Client: The site is a mostly helical surface where leucines and tyrosines lie beside aspartates and arginines. How does a nanobody cover the greasy parts while giving the charges suitable partners? The target is a RelE/ParE family toxin from a type II toxin-antitoxin system of Inhella sp.

Target sequence: MSSAQGGFQVSYTRQAQDDLLRLYDFLLARARHSEDLARAQEVIDQLREHVERRLSQTPHLYRHPLGNPHLRELVVAAPGAGYVALYDITDSRKVTVIAVRHQLEDDYL

Starting nanobody: QVQLQESGGGLVQAGGSLRLSCAASGNTFRIYLMGWYRQAPGKEREFVASILIFGFTDYADSVKGRFTISRDNAKNTVYLQMNSLKPEDTAVYYCAVRLGFRSRSLDDADYWGQGTQVTVSS

Structure prediction before any mutation:
């Protein structure tokens, strides 16, 4: 898309990637039917789509959780669940997602 | 049980391209990591590329910029697009999958394909 040329490039740390796998595995553990498996994947795909879209466009919009000038949180609402992405704006063109958690989790792993 | 079926190997001249495919069937619900290894005659099997279920990729340094791994989760199929092929890429290419979450390495993959020969002539 041409509108994305001036935006930020979003990447994920290994920990953030592992967090997405952990969150997916949690959804699979609750699955009863093949439809639930497809739904679990859709939830994570939509979460990633929302994070990447928002952070590529307006990464400065969201607040710092602990006063660290580089750490920020994006809250993403999803059907039946909420998620939080911890990220850093690493330079003028890059955003790095550091961790992801379910909204009800106490902290990042 | 997971069965892996590879295709797309063959003979190509240096500078050419090939696309490998590997389709997984059976109990495919937890194929978190798919990828490719290769083994040339007289050499150890080496990692080529891997892709996580959500699309995150990893590549051996020797193939970065030339090979692209991709994945169609609806078909449980992984692809390896190989461009700018060199004689050094000649090898048997093995598809590999790992079930479950615990490791990013395919060295101890749960299932391996039979391999497909790629031959790059100079």

Consultant: Every structure and binding change here comes from a computational model's predictions, not from observation. Numbering runs sequentially along each chain rather than following an antibody scheme.

In the starting model, CDR1 lies around the target's Y24, D25, L28 and L37. CDR2 covers a largely hydrophobic patch including its Y12, L20, L21, Y24 and I44. CDR3 reaches the more polar stretch containing its R14, Q17, D18 and R22.

Client: What does F56W+R104L do to the starting design?

Consultant: Predicted affinity falls sharply, and the variant has no reliable placement on the target. In CDR2, F56 originally rests against the target's Y12, Q17, L20 and R48. In CDR3, R104 forms a salt bridge with the target's D18 and a hydrogen bond with its Q17, while lying near the like-charged R14. Leucine can make neither bond, and tryptophan needs extra room, so either mutation could be responsible.

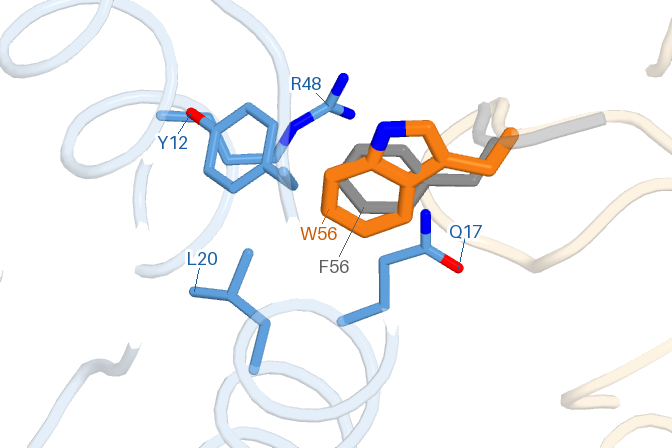
F56W beside the target's Y12, Q17, L20 and R48, with the old side chain gray, the new one orange and target residues blue. Only one of the repeated predictions is pictured each time, with dashes for its possible hydrogen bonds; some don't hold up in repeat predictions, and the text doesn't count them.

Client: And Y32I, in CDR1?

Consultant: It is a poorer predicted binder than the start, with an uncertain binding mode. The original tyrosine contacts the target's L21, Y24, D25 and L28 and hydrogen-bonds to D25. Isoleucine is shorter and branches next to the backbone, which may fit awkwardly, but there are no dependable new contacts to check that against.

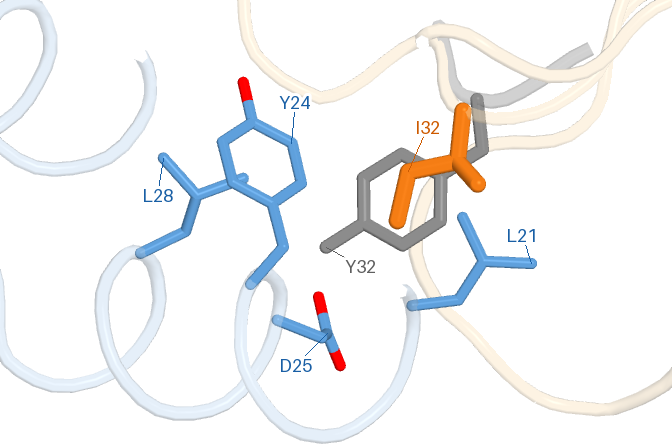
Y32I with the target's L21, Y24, D25 and L28.

Client: How does F56V fare on its own?

Consultant: The modelled interaction gets much weaker, and no convincing complex emerges. Valine remains hydrophobic, but probably cannot span the distance between the target's Y12 and R48 as the ring does.

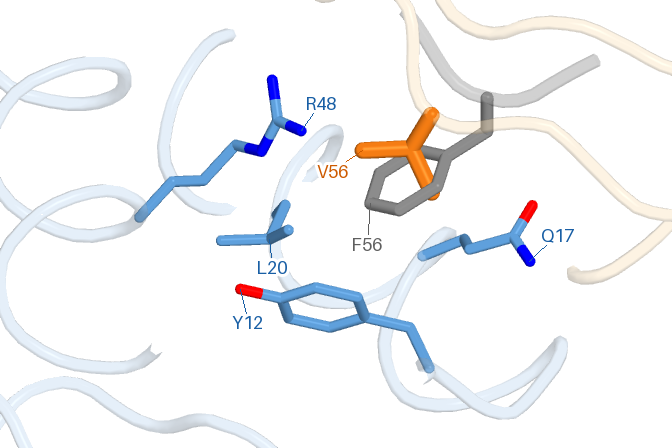
F56V with the target's Y12, Q17, L20 and R48.

Client: What about F56L?

Consultant: That is predicted to be strongly deleterious, again without a trustworthy pose. Leucine reaches farther than valine, yet lacks a flat face to lay against the target's Y12, Q17 and L20. Hydrophobicity alone does not seem to replace phenylalanine in this design.

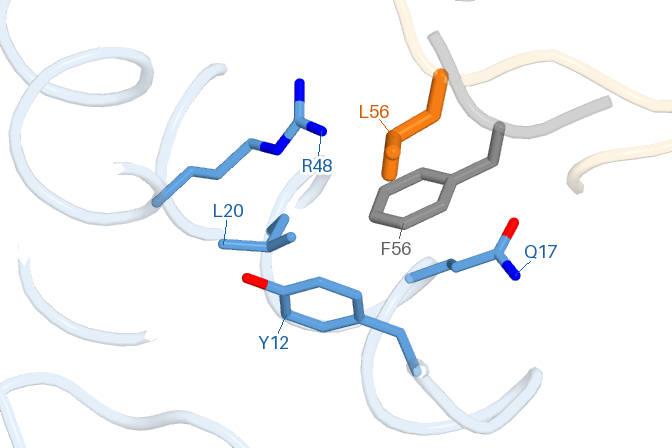
F56L amid the target's Y12, Q17, L20 and R48.

Client: And a polar residue there, F56S?

Consultant: Predicted affinity drops steeply, and the nanobody's position is unresolved. Serine could in principle hydrogen-bond to the target's Q17, but offers little surface to its Y12 or L20. The starting design remains the running best.

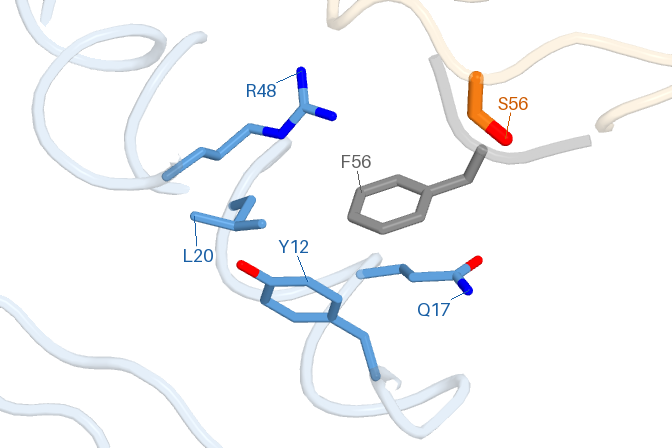
F56S near the target's Y12, Q17, L20 and R48.

Client: Back in CDR1, what happens with Y32L?

Consultant: This variant is a better predicted binder and becomes the running best. Leucine keeps contact with the target's L21, Y24 and D25, giving up L28 and the tyrosine's hydrogen bond to D25. That aspartate now accepts a hydrogen bond from the backbone of the nanobody's F101, while the nanobody's F56 loses touch with the target's R48.

Perhaps leucine lets CDR3 settle against the helix while still covering the hydrophobic surface. Isoleucine has the same composition and lacks the hydroxyl too, so the difference between them probably comes from where they branch.

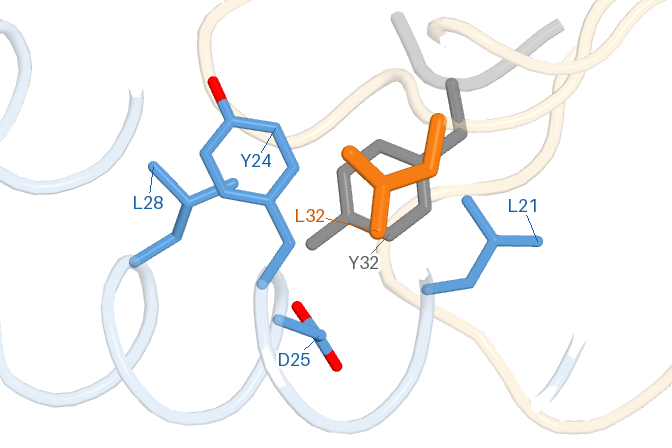
Y32L with the target's L21, Y24, D25 and L28.

Client: With L32 carried forward, what does L32A+F101V give?

Consultant: A much poorer predicted binder. Alanine only grazes the target's L21 and leaves its Y24 and D25. At CDR3 position 101, phenylalanine contacts the target's D18 and L21, whereas valine contacts L21 and D25 and loses the backbone hydrogen bond. The nanobody's I53 and F56 pick up the target's Q41 and R48 respectively, apparently without compensating. Shrinking both side chains probably leaves the helix poorly covered, though their shares cannot be separated.

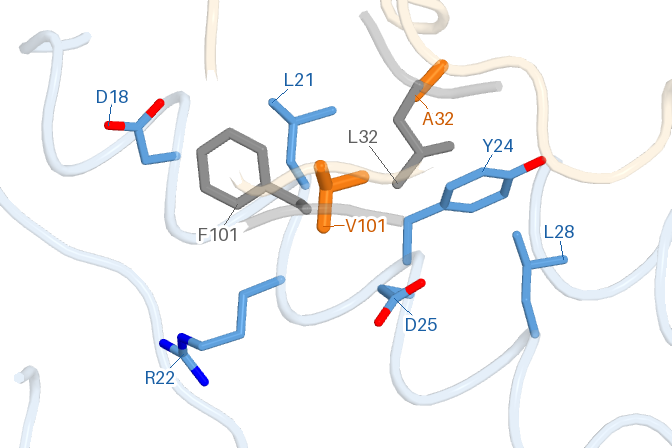
L32A+F101V with the target's D18, L21, R22, Y24, D25 and L28.

Client: The nanobody's R104 sits near the target's R14. What is the effect of R104E?

Consultant: Predicted affinity falls a long way, and the model cannot place the variant with confidence. Glutamate might complement the target's R14, but it would replace the salt bridge to D18 with a pair of negative charges. I infer that pairing with D18 matters more than relieving repulsion from R14.

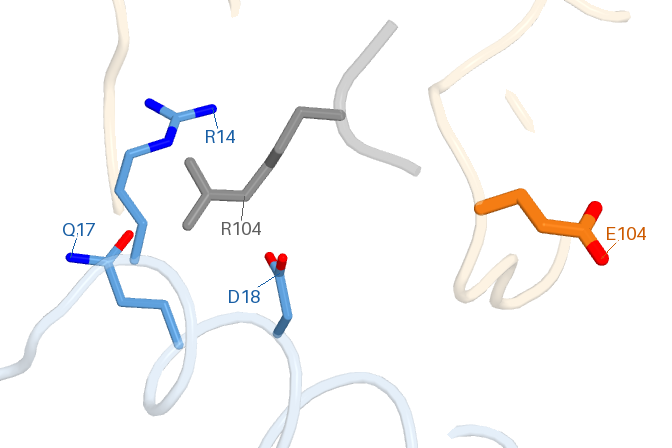
R104E overlaid on the earlier design's pose, with the target's R14, Q17 and D18.

Client: How about R30T+F54Q?

Consultant: The pair is predicted to be highly deleterious, with no credible docked arrangement. R30 in CDR1 forms a salt bridge with the target's D25, which threonine cannot reproduce. F54 in CDR2 nestles among the target's L20, L21, Y24, I44 and R48, and its backbone hydrogen-bonds to R48. Glutamine would bring a polar amide into that mostly greasy patch. Either loss could account for the result.

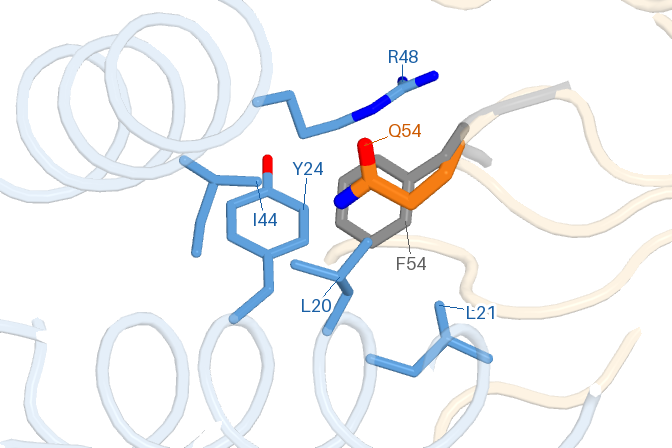
F54Q overlaid on the earlier design's pose, with the target's L20, L21, Y24, I44 and R48.

Client: What comes of L52I+F56D, both in CDR2?

Consultant: The modelled interaction gets stronger, so both mutations enter the running best. L52 only brushes the target's Q17 and L21, whereas I52 sits properly against L21. D56 keeps the phenylalanine's contact with the target's Q17 but loses Y12. The nanobody's L32 also regains the target's L28. Against that, F54 loses the target's Y24 and its hydrogen bond to R48, and R104 loses its hydrogen bond to the target's Q17.

The contacts do not clearly explain the gain. Closer packing by isoleucine may help, and aspartate may suit the nearby target arginines, although it forms no salt bridge. Neither mutation can take the credit alone, but a ring at 56 is evidently dispensable in this background.

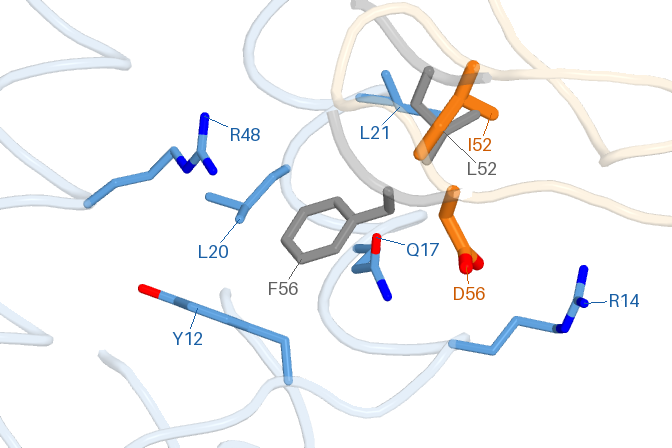
L52I+F56D with the target's Y12, R14, Q17, L20, L21 and R48.

Client: On that design, what about G100Y+R104I in CDR3?

Consultant: Predicted affinity falls heavily, and the pose is too uncertain to read. The nanobody's G100 only skims the target's D25, and tyrosine there could crowd the helix or restrict the loop. Isoleucine at 104 cannot keep the salt bridge to the target's D18. That fits the earlier arginine replacements, but the tyrosine may contribute too.

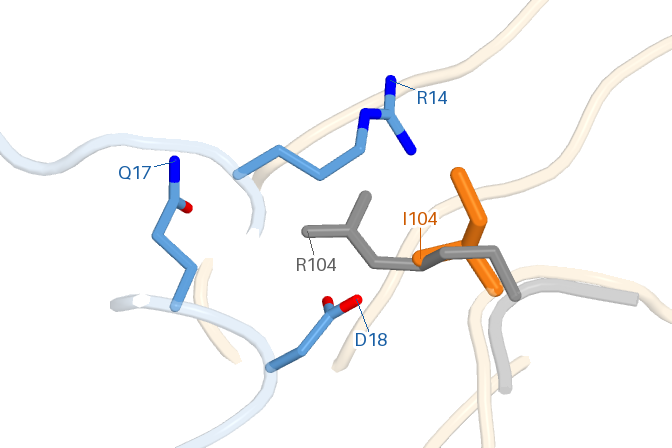
R104I overlaid on the earlier design's pose, with the target's R14, Q17 and D18.

Client: What does D56W do?

Consultant: Predicted affinity rises, making this the running best. Aspartate contacts just the target's Q17, while tryptophan spreads across Y12, Q17, L20 and R48. The nanobody's F54 recovers the target's Y24, and R104 its hydrogen bond to the target's Q17, although L32 slips off the target's L28.

The broad indole probably suits a surface combining hydrophobic groups with flat polar ones. This also points toward R104L as the trouble in F56W+R104L, though the backgrounds differ.

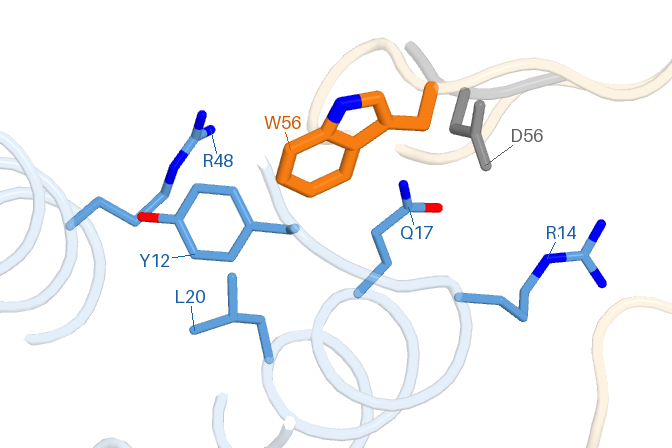
D56W with the target's Y12, R14, Q17, L20 and R48.

Client: Keeping W56, how does G100K fare?

Consultant: It is predicted to be deleterious. Like glycine, lysine makes only glancing contact with the target's D25, so its charge earns no salt bridge. The nanobody's R30 meanwhile loses its own bridge to D25 and shifts from the target's A29 to L28, while F101 gains packing against D25. The added side chain seems to disturb an existing charge pair without replacing it.

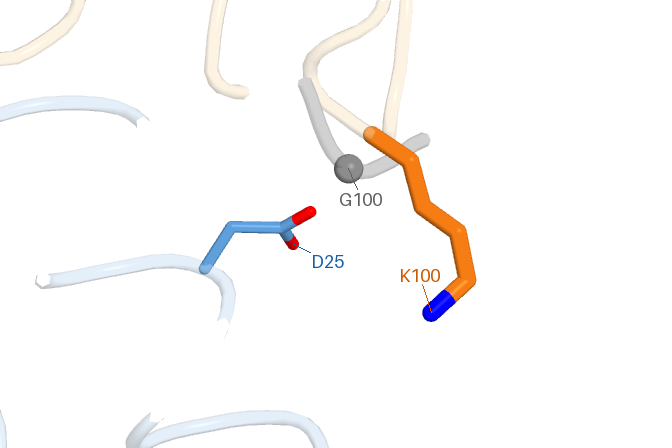
G100K beside the target's D25.

Client: And R30I+F54L?

Consultant: The modelled interaction gets far weaker. I30 trades the arginine's salt bridge with the target's D25, and its contact with A29, for packing against Y24 and L28. L54 retains the target's L20, Y24 and I44 and gains a backbone hydrogen bond to R48, but loses L21. The nanobody's F101 also gains contact with the target's D25. The additions apparently cannot repay the missing charge and ring, though I cannot say which costs more.

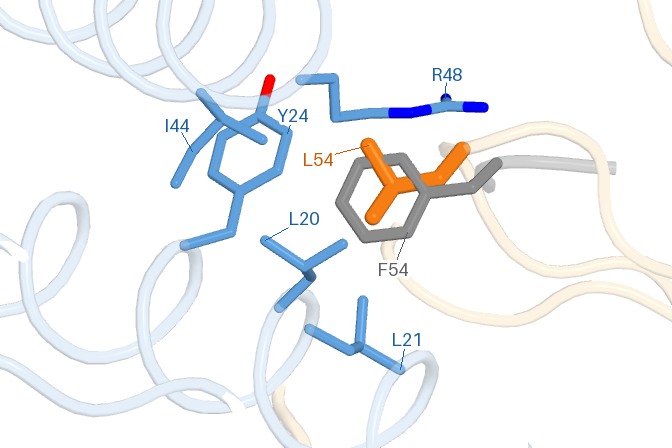
F54L with the target's L20, L21, Y24, I44 and R48.

Client: What is the outcome for R104Y?

Consultant: It is a far poorer predicted binder. Tyrosine contacts the target's R14, Q17, D18 and L21, hydrogen-bonding to Q17 and to the backbone of D18. Elsewhere, the nanobody's F101 gains the target's D25 and R30 loses the target's A29. Despite the broad contact, the salt bridge to D18 is gone. Every replacement at 104 removes the positive charge, which makes that the likeliest common explanation.

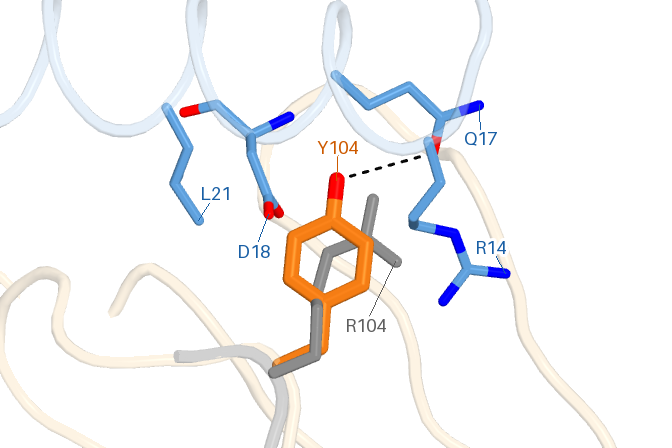
R104Y with the target's R14, Q17, D18 and L21.

Client: What about F101R?

Consultant: Predicted affinity falls greatly. Phenylalanine lies across the target's D18, L21 and R22. Arginine keeps R22 and the backbone hydrogen bond to D25, and packs against D25 without forming a salt bridge, but leaves D18 and L21. The nanobody's R104 also loses packing against the target's D18, while R30 gains the target's L28. Uncovering L21 and putting a positive charge beside R22 are both plausible costs.

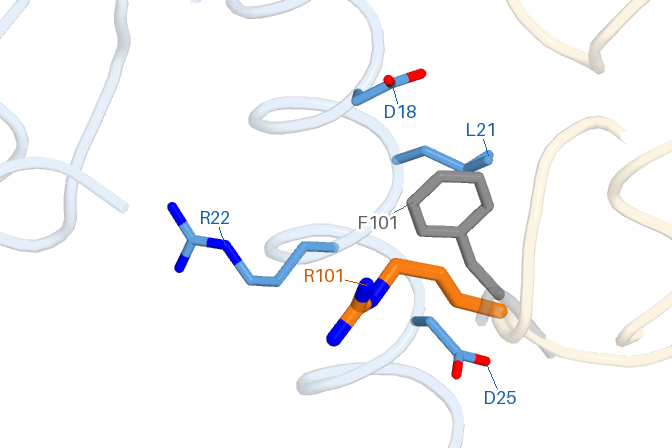
F101R with the target's D18, L21, R22 and D25.

Client: Which design is best overall?

Consultant: The one carrying Y32L+L52I+F56W relative to the start. It is a much better predicted binder than the starting nanobody, and its modelled interface is confident.

Final nanobody: QVQLQESGGGLVQAGGSLRLSCAASGNTFRILLMGWYRQAPGKEREFVASIIIFGWTDYADSVKGRFTISRDNAKNTVYLQMNSLKPEDTAVYYCAVRLGFRSRSLDDADYWGQGTQVTVSS

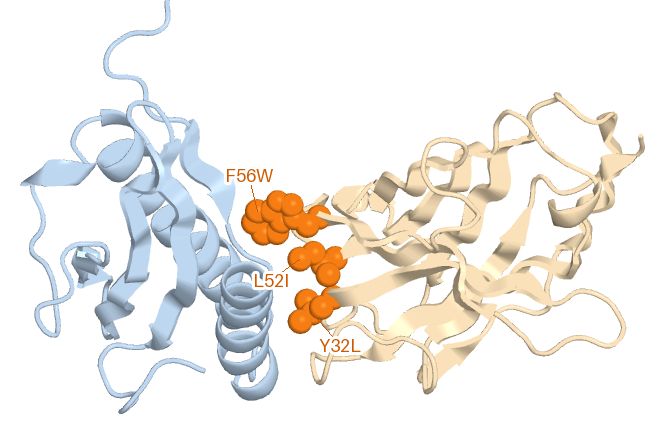
The whole final complex, with the target pale blue, the nanobody pale orange and side chains that differ from the start as orange spheres.

Client: So what does this target want from a binder?

Consultant: The predictions favor hydrophobic coverage flanked by well-placed charges. In the nanobody, that means tryptophan at 56 across the target's Y12, Q17, L20 and R48, phenylalanine at 101 over its L21 and R22, and leucine at 32 against its Y24 and D25. The nanobody's F54 and I52 also cover the target's L21, although both are judged only through paired mutations. Its F29 and I53 contact the target's L37 and Y24 respectively, but remain untested.

Among the charges, the evidence is strongest for arginine at 104, paired with the target's D18. The nanobody's R30 pairs with the target's D25, with less direct support, and its untested D58 pairs with the target's R14.

The predictions argue against removing those arginines, replacing glycine at 100 with a large side chain, putting isoleucine at 32, or adding positive charge at 101. Valine, leucine and serine at 56 also fare badly in the starting background. Extra contacts do not appear to make up for a lost salt bridge to the target's aspartates.